Shaping a minibinder for a primase-associated domain

The target is a DNA primase/nucleoside triphosphatase C-terminal domain-containing protein from Micrococcaceae, and the sequence used here may be a single domain of it. The binding site spans two helical stretches and their neighboring loops, where hydrophobic side chains mix with polar and acidic ones.

The target sequence: MAASPTAPAHIDRFLAEATIEGMDDATSLGKDQLYGLYISWCLLHDAAPRPVSGFWAALKSHRISPGRTGLRMAGPAATDYILATYPVLN

The starting design, a 90-residue minibinder: SRQARMLEELYEEKKRKLEEGKESNEAILEKFLREVEEIVEEVGDPRLRRKMRELVEVIKELAKKSDTSDKDYVRAYMRNGVDVLVEALN

Computed backbone of the complex, before any changes:
Amino acid sequence: MAASPTAPAHIDRFLAEATIEGMDDATSLGKDQLYGLYISWCLLHDAAPRPVSGFWAALKSHRISPGRTGLRMAGPAATDYILATYPVLN
Amino acid sequence: SRQARMLEELYEEKKRKLEEGKESNEAILEKFLREVEEIVEEVGDPRLRRKMRELVEVIKELAKKSDTSDKDYVRAYMRNGVDVLVEALN
Repeated sequence: MAASPTAPAHIDRFLAEATIEGMDDATSLGKDQLYGLYISWCLLHDAAPRPVSGFWAALKSHRISPGRTGLRMAGPAATDYILATYPVLN
Repeated sequence: SRQARMLEELYEEKKRKLEEGKESNEAILEKFLREVEEIVEEVGDPRLRRKMRELVEVIKELAKKSDTSDKDYVRAYMRNGVDVLVEALN
């Protein structure tokens, strides 16, 4: 079984587009927050989200764990991202 | 804000119900979405309330694409929905 280039790129694109590395634990996303953000990102891009176990297995290679993600949301507020992306609001 | 606190409390209640397993995941999600709408209707600023109604409609559309059989998925989905709405209130 060959690893699909799109599978690693899918997770890499999510991390690059939706998250920023943050070292402040107070603003770091919890595990449900990060997976929920990932689900929303996938659905907005018409992509099937990986199951939670597969998601975290893939993140392990990026040294991201559910107990301490070290990430926060990137760019503008999540509300603006969702409103700009969802076509019914245009 | 009061509505932000109500949304956080709603999330914690539904998270508890998912963990208890006495209701189907789908029923819990449907009630979550209905109760979110009720909280949004109590927002006093009519422009903010309209924006939040639009956000809730996007959240509901994404729910139609969701795998409700996976408890971890539903929990993370509700977490993200509350994150988005609370951010809009701030």

All the structures and outcomes here are computed predictions about the interface, and none has been measured. The binder meets the target with its third and fourth helices. Each round mutates the best design so far, the incumbent, and mutations are carried forward only if the variant beats it.

Round 1 puts tyrosine in place of Arg75, on the fourth helix, and the variant is a far poorer predicted binder. The arginine lies against the target's Asp32 and forms a salt bridge with it. With tyrosine, the model finds no reliable placement for the binder, plausibly because a neutral ring cannot replace that charge pairing.

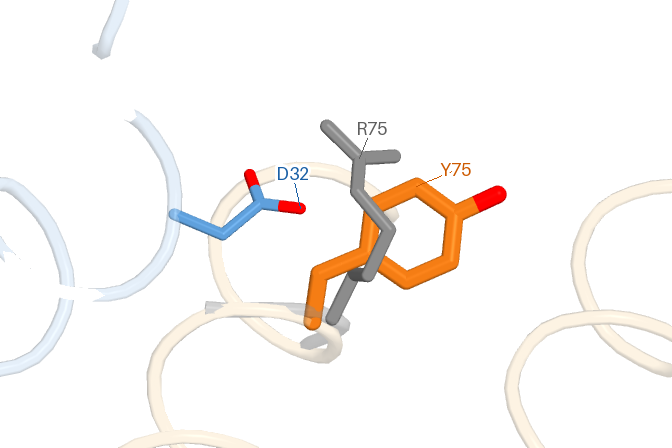
Tyrosine (orange) in place of Arg75 (gray), laid onto the earlier design's pose, with the target's Asp32 in blue. Here and below, any dashes link polar atoms that lie close in one sampled model; only those that persist from model to model count as bonds in the text.

Round 2 tries histidine in place of Asn80, also on the fourth helix, and comes out ahead in the prediction. Asparagine rests on the target's Gly36 and hydrogen bonds to its Ser40. Histidine gives up that bond but packs against both residues and the target's Leu37 too. A glycine leaves a shallow hollow on a helix, which the flat ring may fill better. This variant becomes the incumbent.

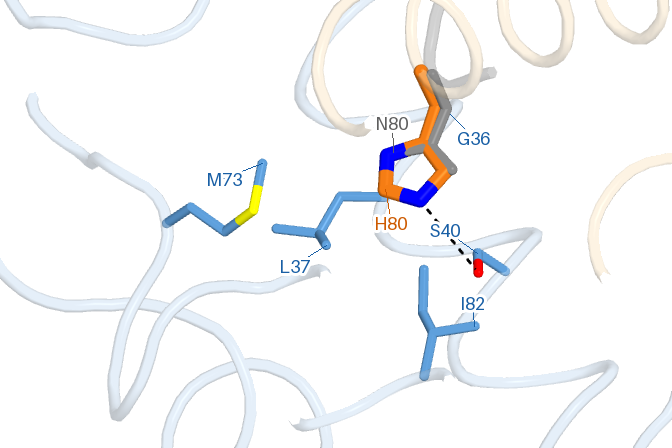
Histidine in place of Asn80, with the target's Gly36, Leu37, Ser40, Met73 and Ile82.

In round 3, glutamate in place of Pro46 leaves the prediction about level. Neither residue keeps a steady contact with the target from this spot on the third helix. Elsewhere, Leu62 stops packing against the target's Tyr86, and Asp83 against its Gln33, at no evident cost. Proline stays.

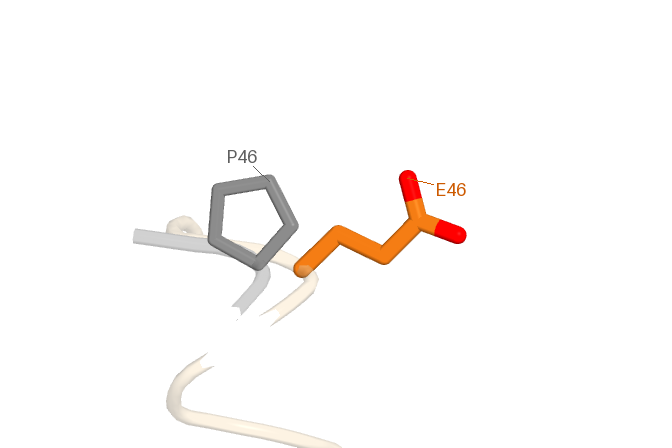
Glutamate in place of Pro46, with no target residue near enough to draw.

Round 4 combines tryptophan in place of Leu55 with arginine in place of Ala76, and the result is less likely to bind, by the model. Leu55, on the third helix, sits against the target's Thr79 and Leu83, while Ala76, on the fourth, meets its Asp32 and Tyr35. The variant docks differently: tryptophan lies along the target's Tyr86, Pro87 and Leu89, hydrogen bonding to the proline's backbone, and arginine only grazes its Thr79. The larger side chains may not fit the original arrangement, though neither can be blamed alone. Both are dropped.

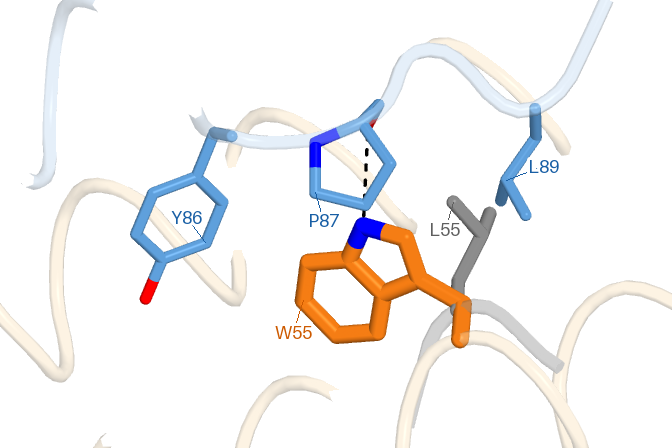
Tryptophan in place of Leu55, with the old binder laid onto the new pose beside the target's Tyr86, Pro87 and Leu89.

Round 5 puts leucine in place of both Ala76 and Ala88, and comes out far behind in the prediction. In the incumbent, Ala76 tucks against the target's Asp32 and Tyr35, and Ala88, near the end of the same helix, brushes its Thr79. The variant cannot be docked with confidence. Crowding is a reasonable guess, but the pair does not reveal where.

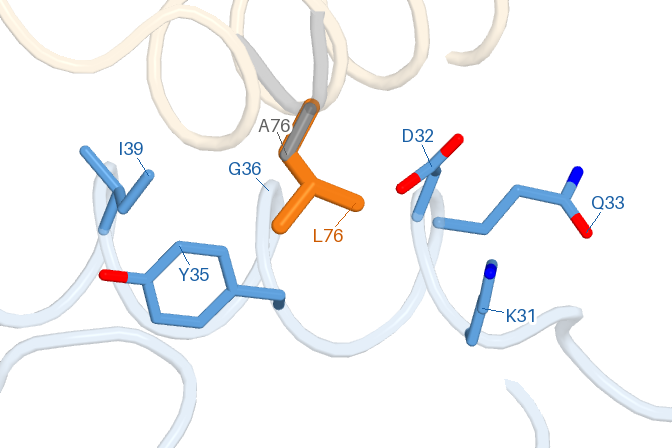
Leucine in place of Ala76, laid onto the earlier design's pose, near target residues including Asp32, Tyr35 and Gly36.

Phenylalanine in place of Leu55 and serine in place of Arg79 make round 6 a far poorer predicted binder. The leucine normally contacts the target's Thr79 and Leu83, and the fourth-helix arginine lies across its Asp32 and Gln33. No dependable complex emerges after the swap. The cause could be the bulky ring, the loss of a long, positive side chain beside an acid, or both.

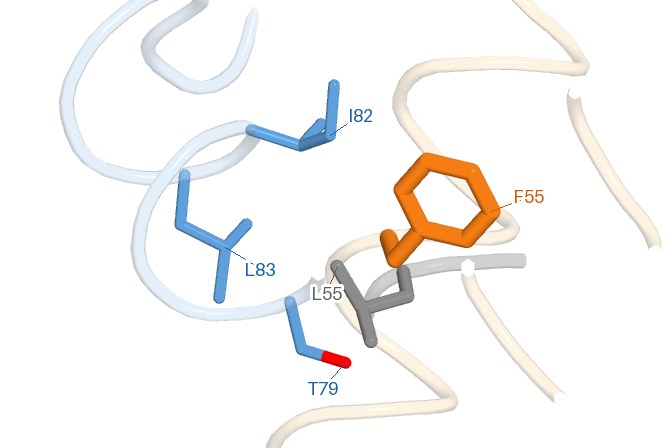
Phenylalanine in place of Leu55, with the target's Thr79, Ile82 and Leu83.

With glycine in place of Ala76, round 7 falls behind in the prediction. Alanine's packing against the target's Asp32 and Tyr35 gives way to a faint touch on its Gly36, and the binder's Arg75 also stops packing against that aspartate. New contacts elsewhere, including a salt bridge from Lys15 to the target's Asp32, do not compensate. The methyl group probably fills a small space, and glycine may also loosen the helix.

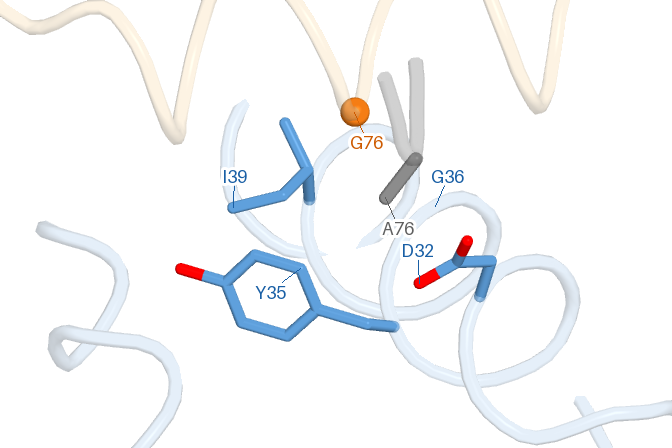
Glycine in place of Ala76, with the target's Asp32, Tyr35, Gly36 and Ile39.

Round 8 tests glutamine in place of Glu87, late in the fourth helix, and predicted binding is essentially unchanged. Both residues rest on the target's Ala77 and hydrogen bond to the backbone of its Ala78, so the negative charge seems dispensable. Tyr77 gains a contact with the target's Ile39, but the incumbent stands.

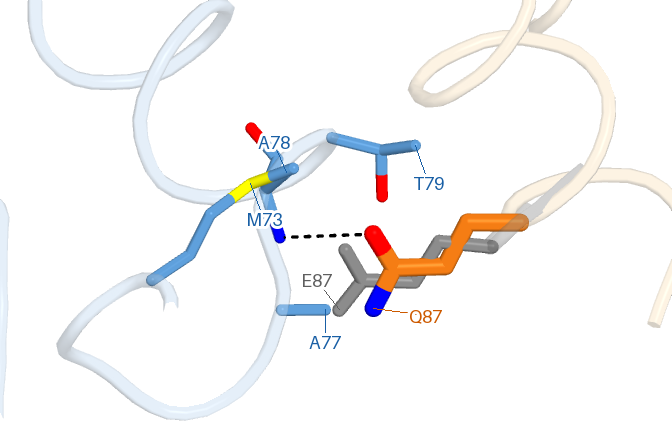
Glutamine in place of Glu87, with the target's Met73, Ala77, Ala78 and Thr79.

In round 9, serine in place of Ala88 makes the design less likely to bind, by the model. Either side chain only skims the target's Thr79, so the local contacts do not explain the result. Farther off, Glu61 loses its contact with the target's Tyr86. Serine's weaker preference for helices might contribute, and alanine is retained.

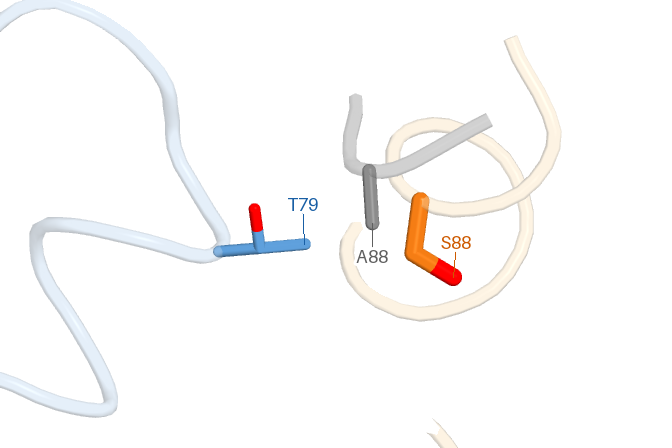
Serine in place of Ala88, with the target's Thr79.

Round 10 puts arginine in place of Lys51, on the third helix, and roughly ties in the prediction. Arginine keeps lysine's salt bridge to the target's Asp80, adding a hydrogen bond to its Thr79 and packing against its Leu83. Meanwhile Glu61 reaches the target's Leu89, and Glu87 loses its bond to the target's backbone. The gains and the loss may offset each other, and lysine remains.

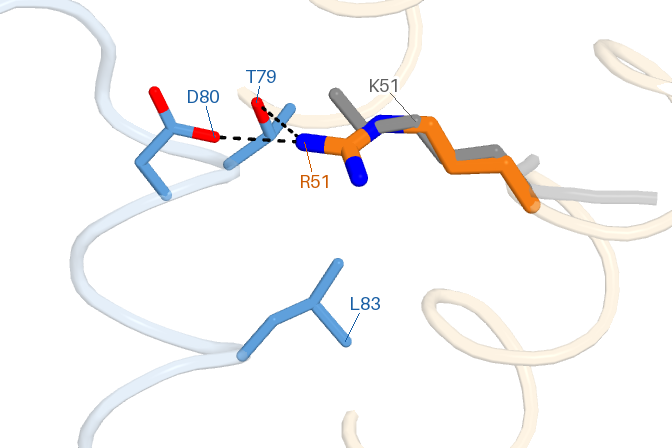
Arginine in place of Lys51, with the target's Thr79, Asp80 and Leu83.

Round 11 pairs valine in place of Leu55 with methionine in place of Tyr73, giving a better predicted binder. Valine preserves the contacts with the target's Thr79 and Leu83. On the fourth helix, methionine keeps tyrosine's contacts with the target's Ile39 and Pro49 and adds its Tyr35, while Val84 gains the target's Ala78. Slimmer hydrophobic side chains may let the helices settle more snugly, although the credit cannot be divided between the mutations. Both enter the incumbent.

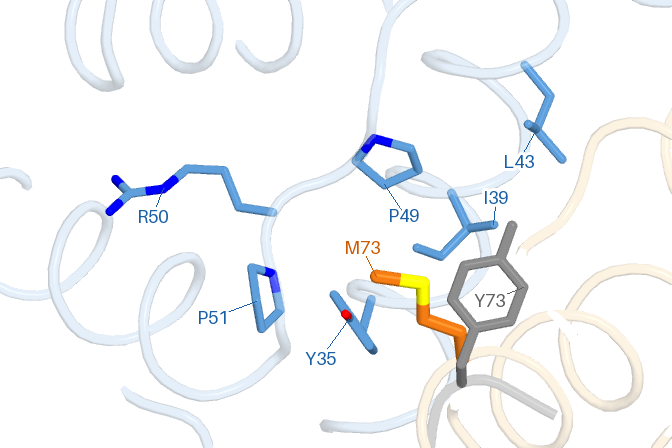
Methionine in place of Tyr73, with target residues including Tyr35, Ile39 and Pro49.

Round 12 restores asparagine in place of His80 and lands far behind in the prediction. Histidine covers the target's Gly36, Leu37 and Ser40, whereas asparagine, in a shifted complex, just brushes its Tyr86. Lys51 also loses its packing against the target's Leu83, and Val84 against its Ala78. Together with round 2, this suggests that the ring helps seat the whole binder, so histidine holds its place.

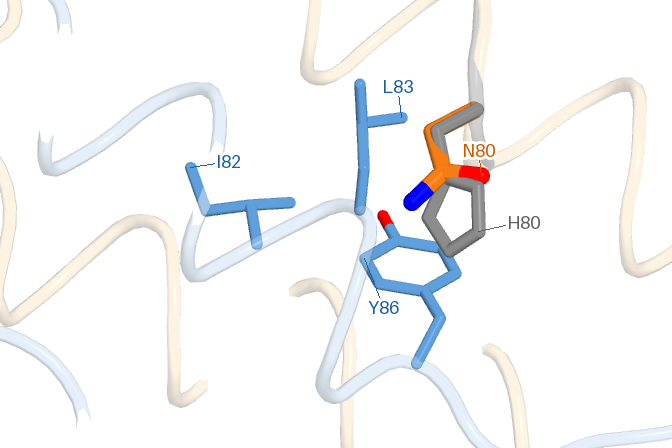
Asparagine in place of His80, with the old binder laid onto the new pose beside the target's Ile82, Leu83 and Tyr86.

Leucine in place of Ser66, in the loop between the two contact helices, makes the round 13 variant more likely to bind, by the model. Serine lightly touches the target's Leu43, and leucine lightly touches both that residue and the target's Ile39. A nonpolar side chain may suit the edge of this hydrophobic patch, though such faint contacts explain little. Leu66 is carried forward.

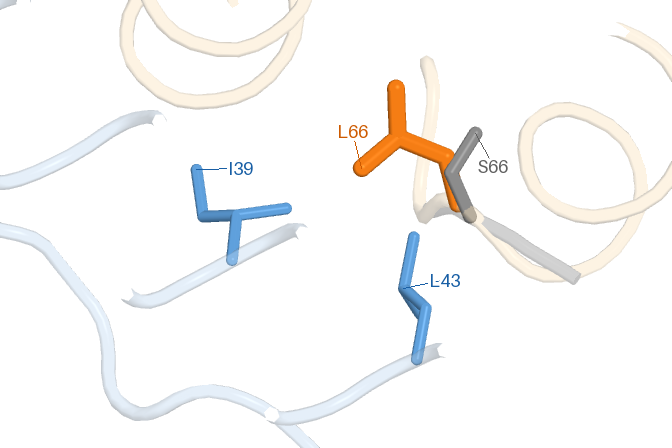
Leucine in place of Ser66, with the target's Ile39 and Leu43.

Round 14 brings tryptophan in place of Glu54 and isoleucine in place of Glu87, and the prediction hardly moves. On the third helix, position 54 trades the target's Leu89 for its Asn90. Position 87 trades a backbone hydrogen bond for packing against the target's Met73. Elsewhere, Lys51 loses its salt bridge, and Val55 and Glu61 part from the target's Leu83 and Tyr86, respectively. New packing may balance these losses, and neither mutation is kept.

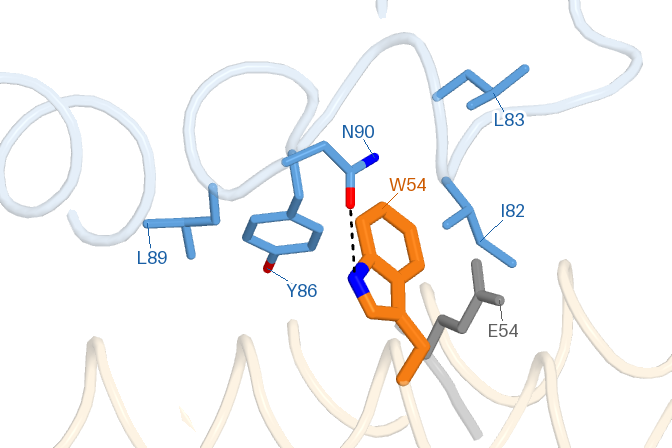
Tryptophan in place of Glu54, with target residues including Tyr86, Leu89 and Asn90.

In round 15, tryptophan in place of Glu61 and isoleucine in place of Asp70 yield a far poorer predicted binder. Glu61, on the third helix, leans on the target's Tyr86, while Asp70, in the loop, scarcely reaches its Pro51. The model offers no trustworthy arrangement for the variant. Tryptophan could crowd the interface, or losing aspartate could unsettle the loop, but this round cannot separate the two.

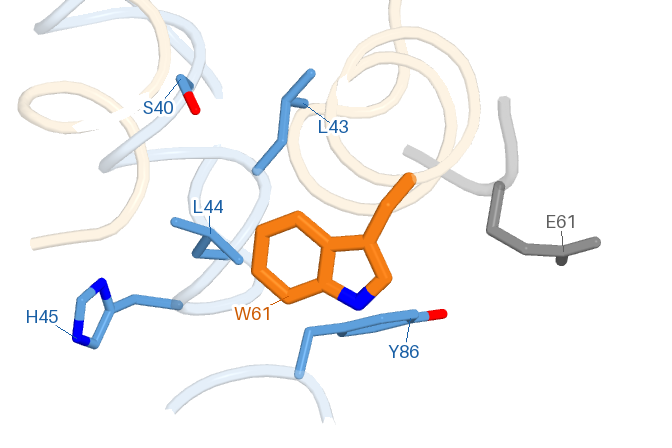
Tryptophan in place of Glu61, laid onto the earlier design's pose, near target residues including Leu43, Leu44 and Tyr86.

Round 16, with threonine in place of Asp83, is about as likely to bind as the incumbent, by the model. Threonine keeps the hydrogen bond from this fourth-helix position to the target's Gln33, though not the packing, so a neutral polar group appears sufficient. Lys65 and Val84 gain some packing while Arg75 loses some. Aspartate stays.

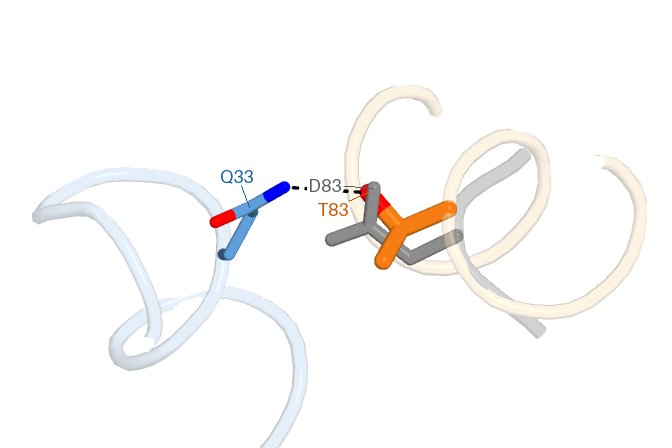
Threonine in place of Asp83, with the target's Gln33.

Round 17 puts leucine in place of Lys65, at the end of the third helix, and draws level in the prediction. Lysine forms a salt bridge with the target's Asp46 and a hydrogen bond to the backbone of its Leu43, whereas leucine merely grazes the latter. These polar links may be worth little because water competes for them. The incumbent is unchanged.

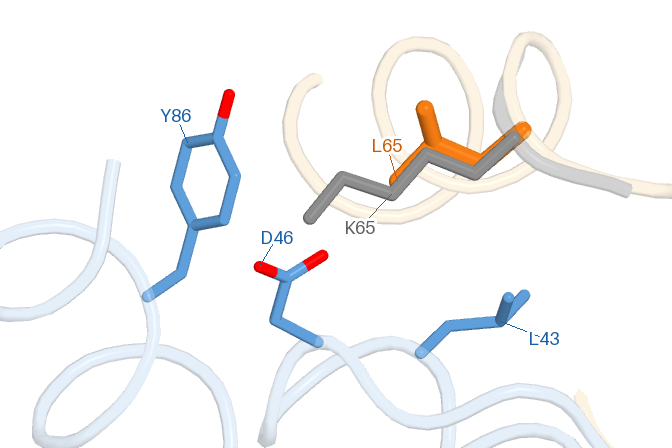
Leucine in place of Lys65, with the target's Leu43, Asp46 and Tyr86.

Round 18 tries leucine in place of Ala76 on its own, and the variant is a poorer predicted binder. Leucine keeps alanine's contact with the target's Tyr35 and adds its Asp32. However, the binder's Met73 loses that tyrosine, and both Arg75 and Arg79 stop packing against that aspartate. The larger side chain seems to displace its neighbors. Since glycine also falls behind, alanine looks well matched to the space.

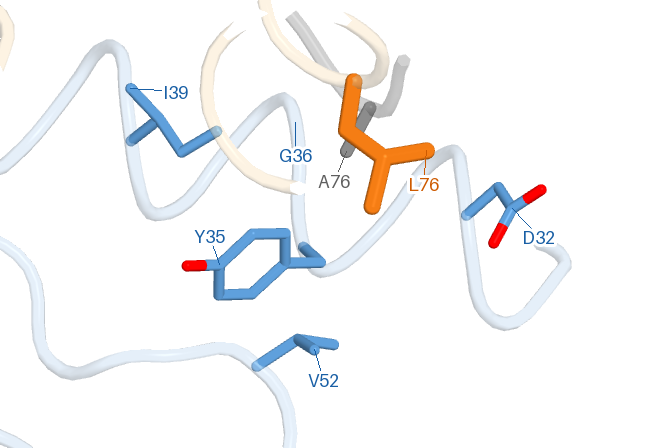
Leucine in place of Ala76, with the target's Asp32, Tyr35, Gly36, Ile39 and Val52.

In round 19, leucine in place of Glu87 comes out about even in the prediction. The hydrogen bond to the backbone of the target's Ala78 gives way to packing against that residue and the target's Met73. Tyr77 gains the target's Ile39, while Val84 loses its Thr79. Polar and hydrophobic contacts seem interchangeable here, and glutamate remains.

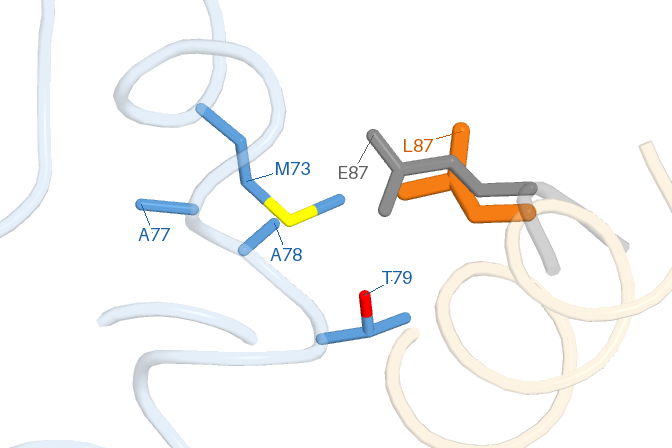
Leucine in place of Glu87, with the target's Met73, Ala77, Ala78 and Thr79.

The best design overall is the incumbent from round 13, which carries Val55, Leu66, Met73 and His80. It is a far better predicted binder than the starting design, and its interface is modelled with confidence.

The final sequence: SRQARMLEELYEEKKRKLEEGKESNEAILEKFLREVEEIVEEVGDPRLRRKMREVVEVIKELAKKLDTSDKDMVRAYMRHGVDVLVEALN

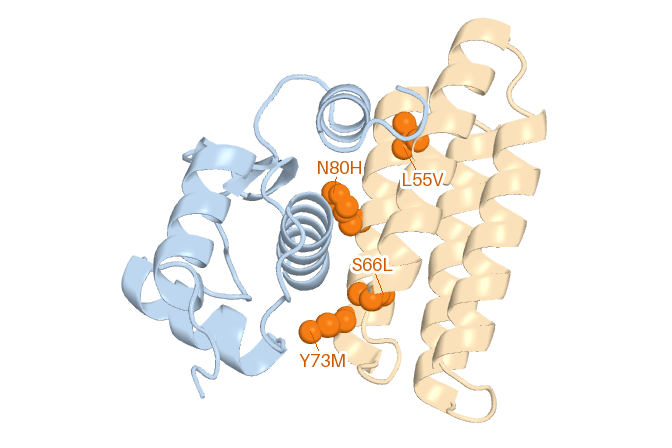
The final complex, with the target in pale blue, the binder in pale orange and the side chains that differ from the start as orange spheres.

The predictions favor a binder whose fourth helix fits closely along the target's helix from Asp32 to Leu43. On the binder, that means histidine at 80 over the target's Gly36, Leu37 and Ser40, arginine at 75 paired with its Asp32, and a small alanine at 76 against its Tyr35. Arg79 lies alongside, though it is never tested alone. Moderately sized hydrophobic side chains are favored around this core: valine at 55 together with methionine at 73, and leucine at 66. The binder's Val58, Leu62, Tyr77 and Val84 complete the modelled packing but are never varied.

The model is more relaxed at binder positions 51, 65, 83 and 87, where the alternatives tried make little difference. It disfavors tyrosine at 75, asparagine at 80, glycine or leucine at 76, and serine at 88. Large aromatic residues at 55 or 61 also call for caution, although they appear only in paired mutations. Above all, the predictions favor side chains that fit the available space and leave their neighbors' contacts intact.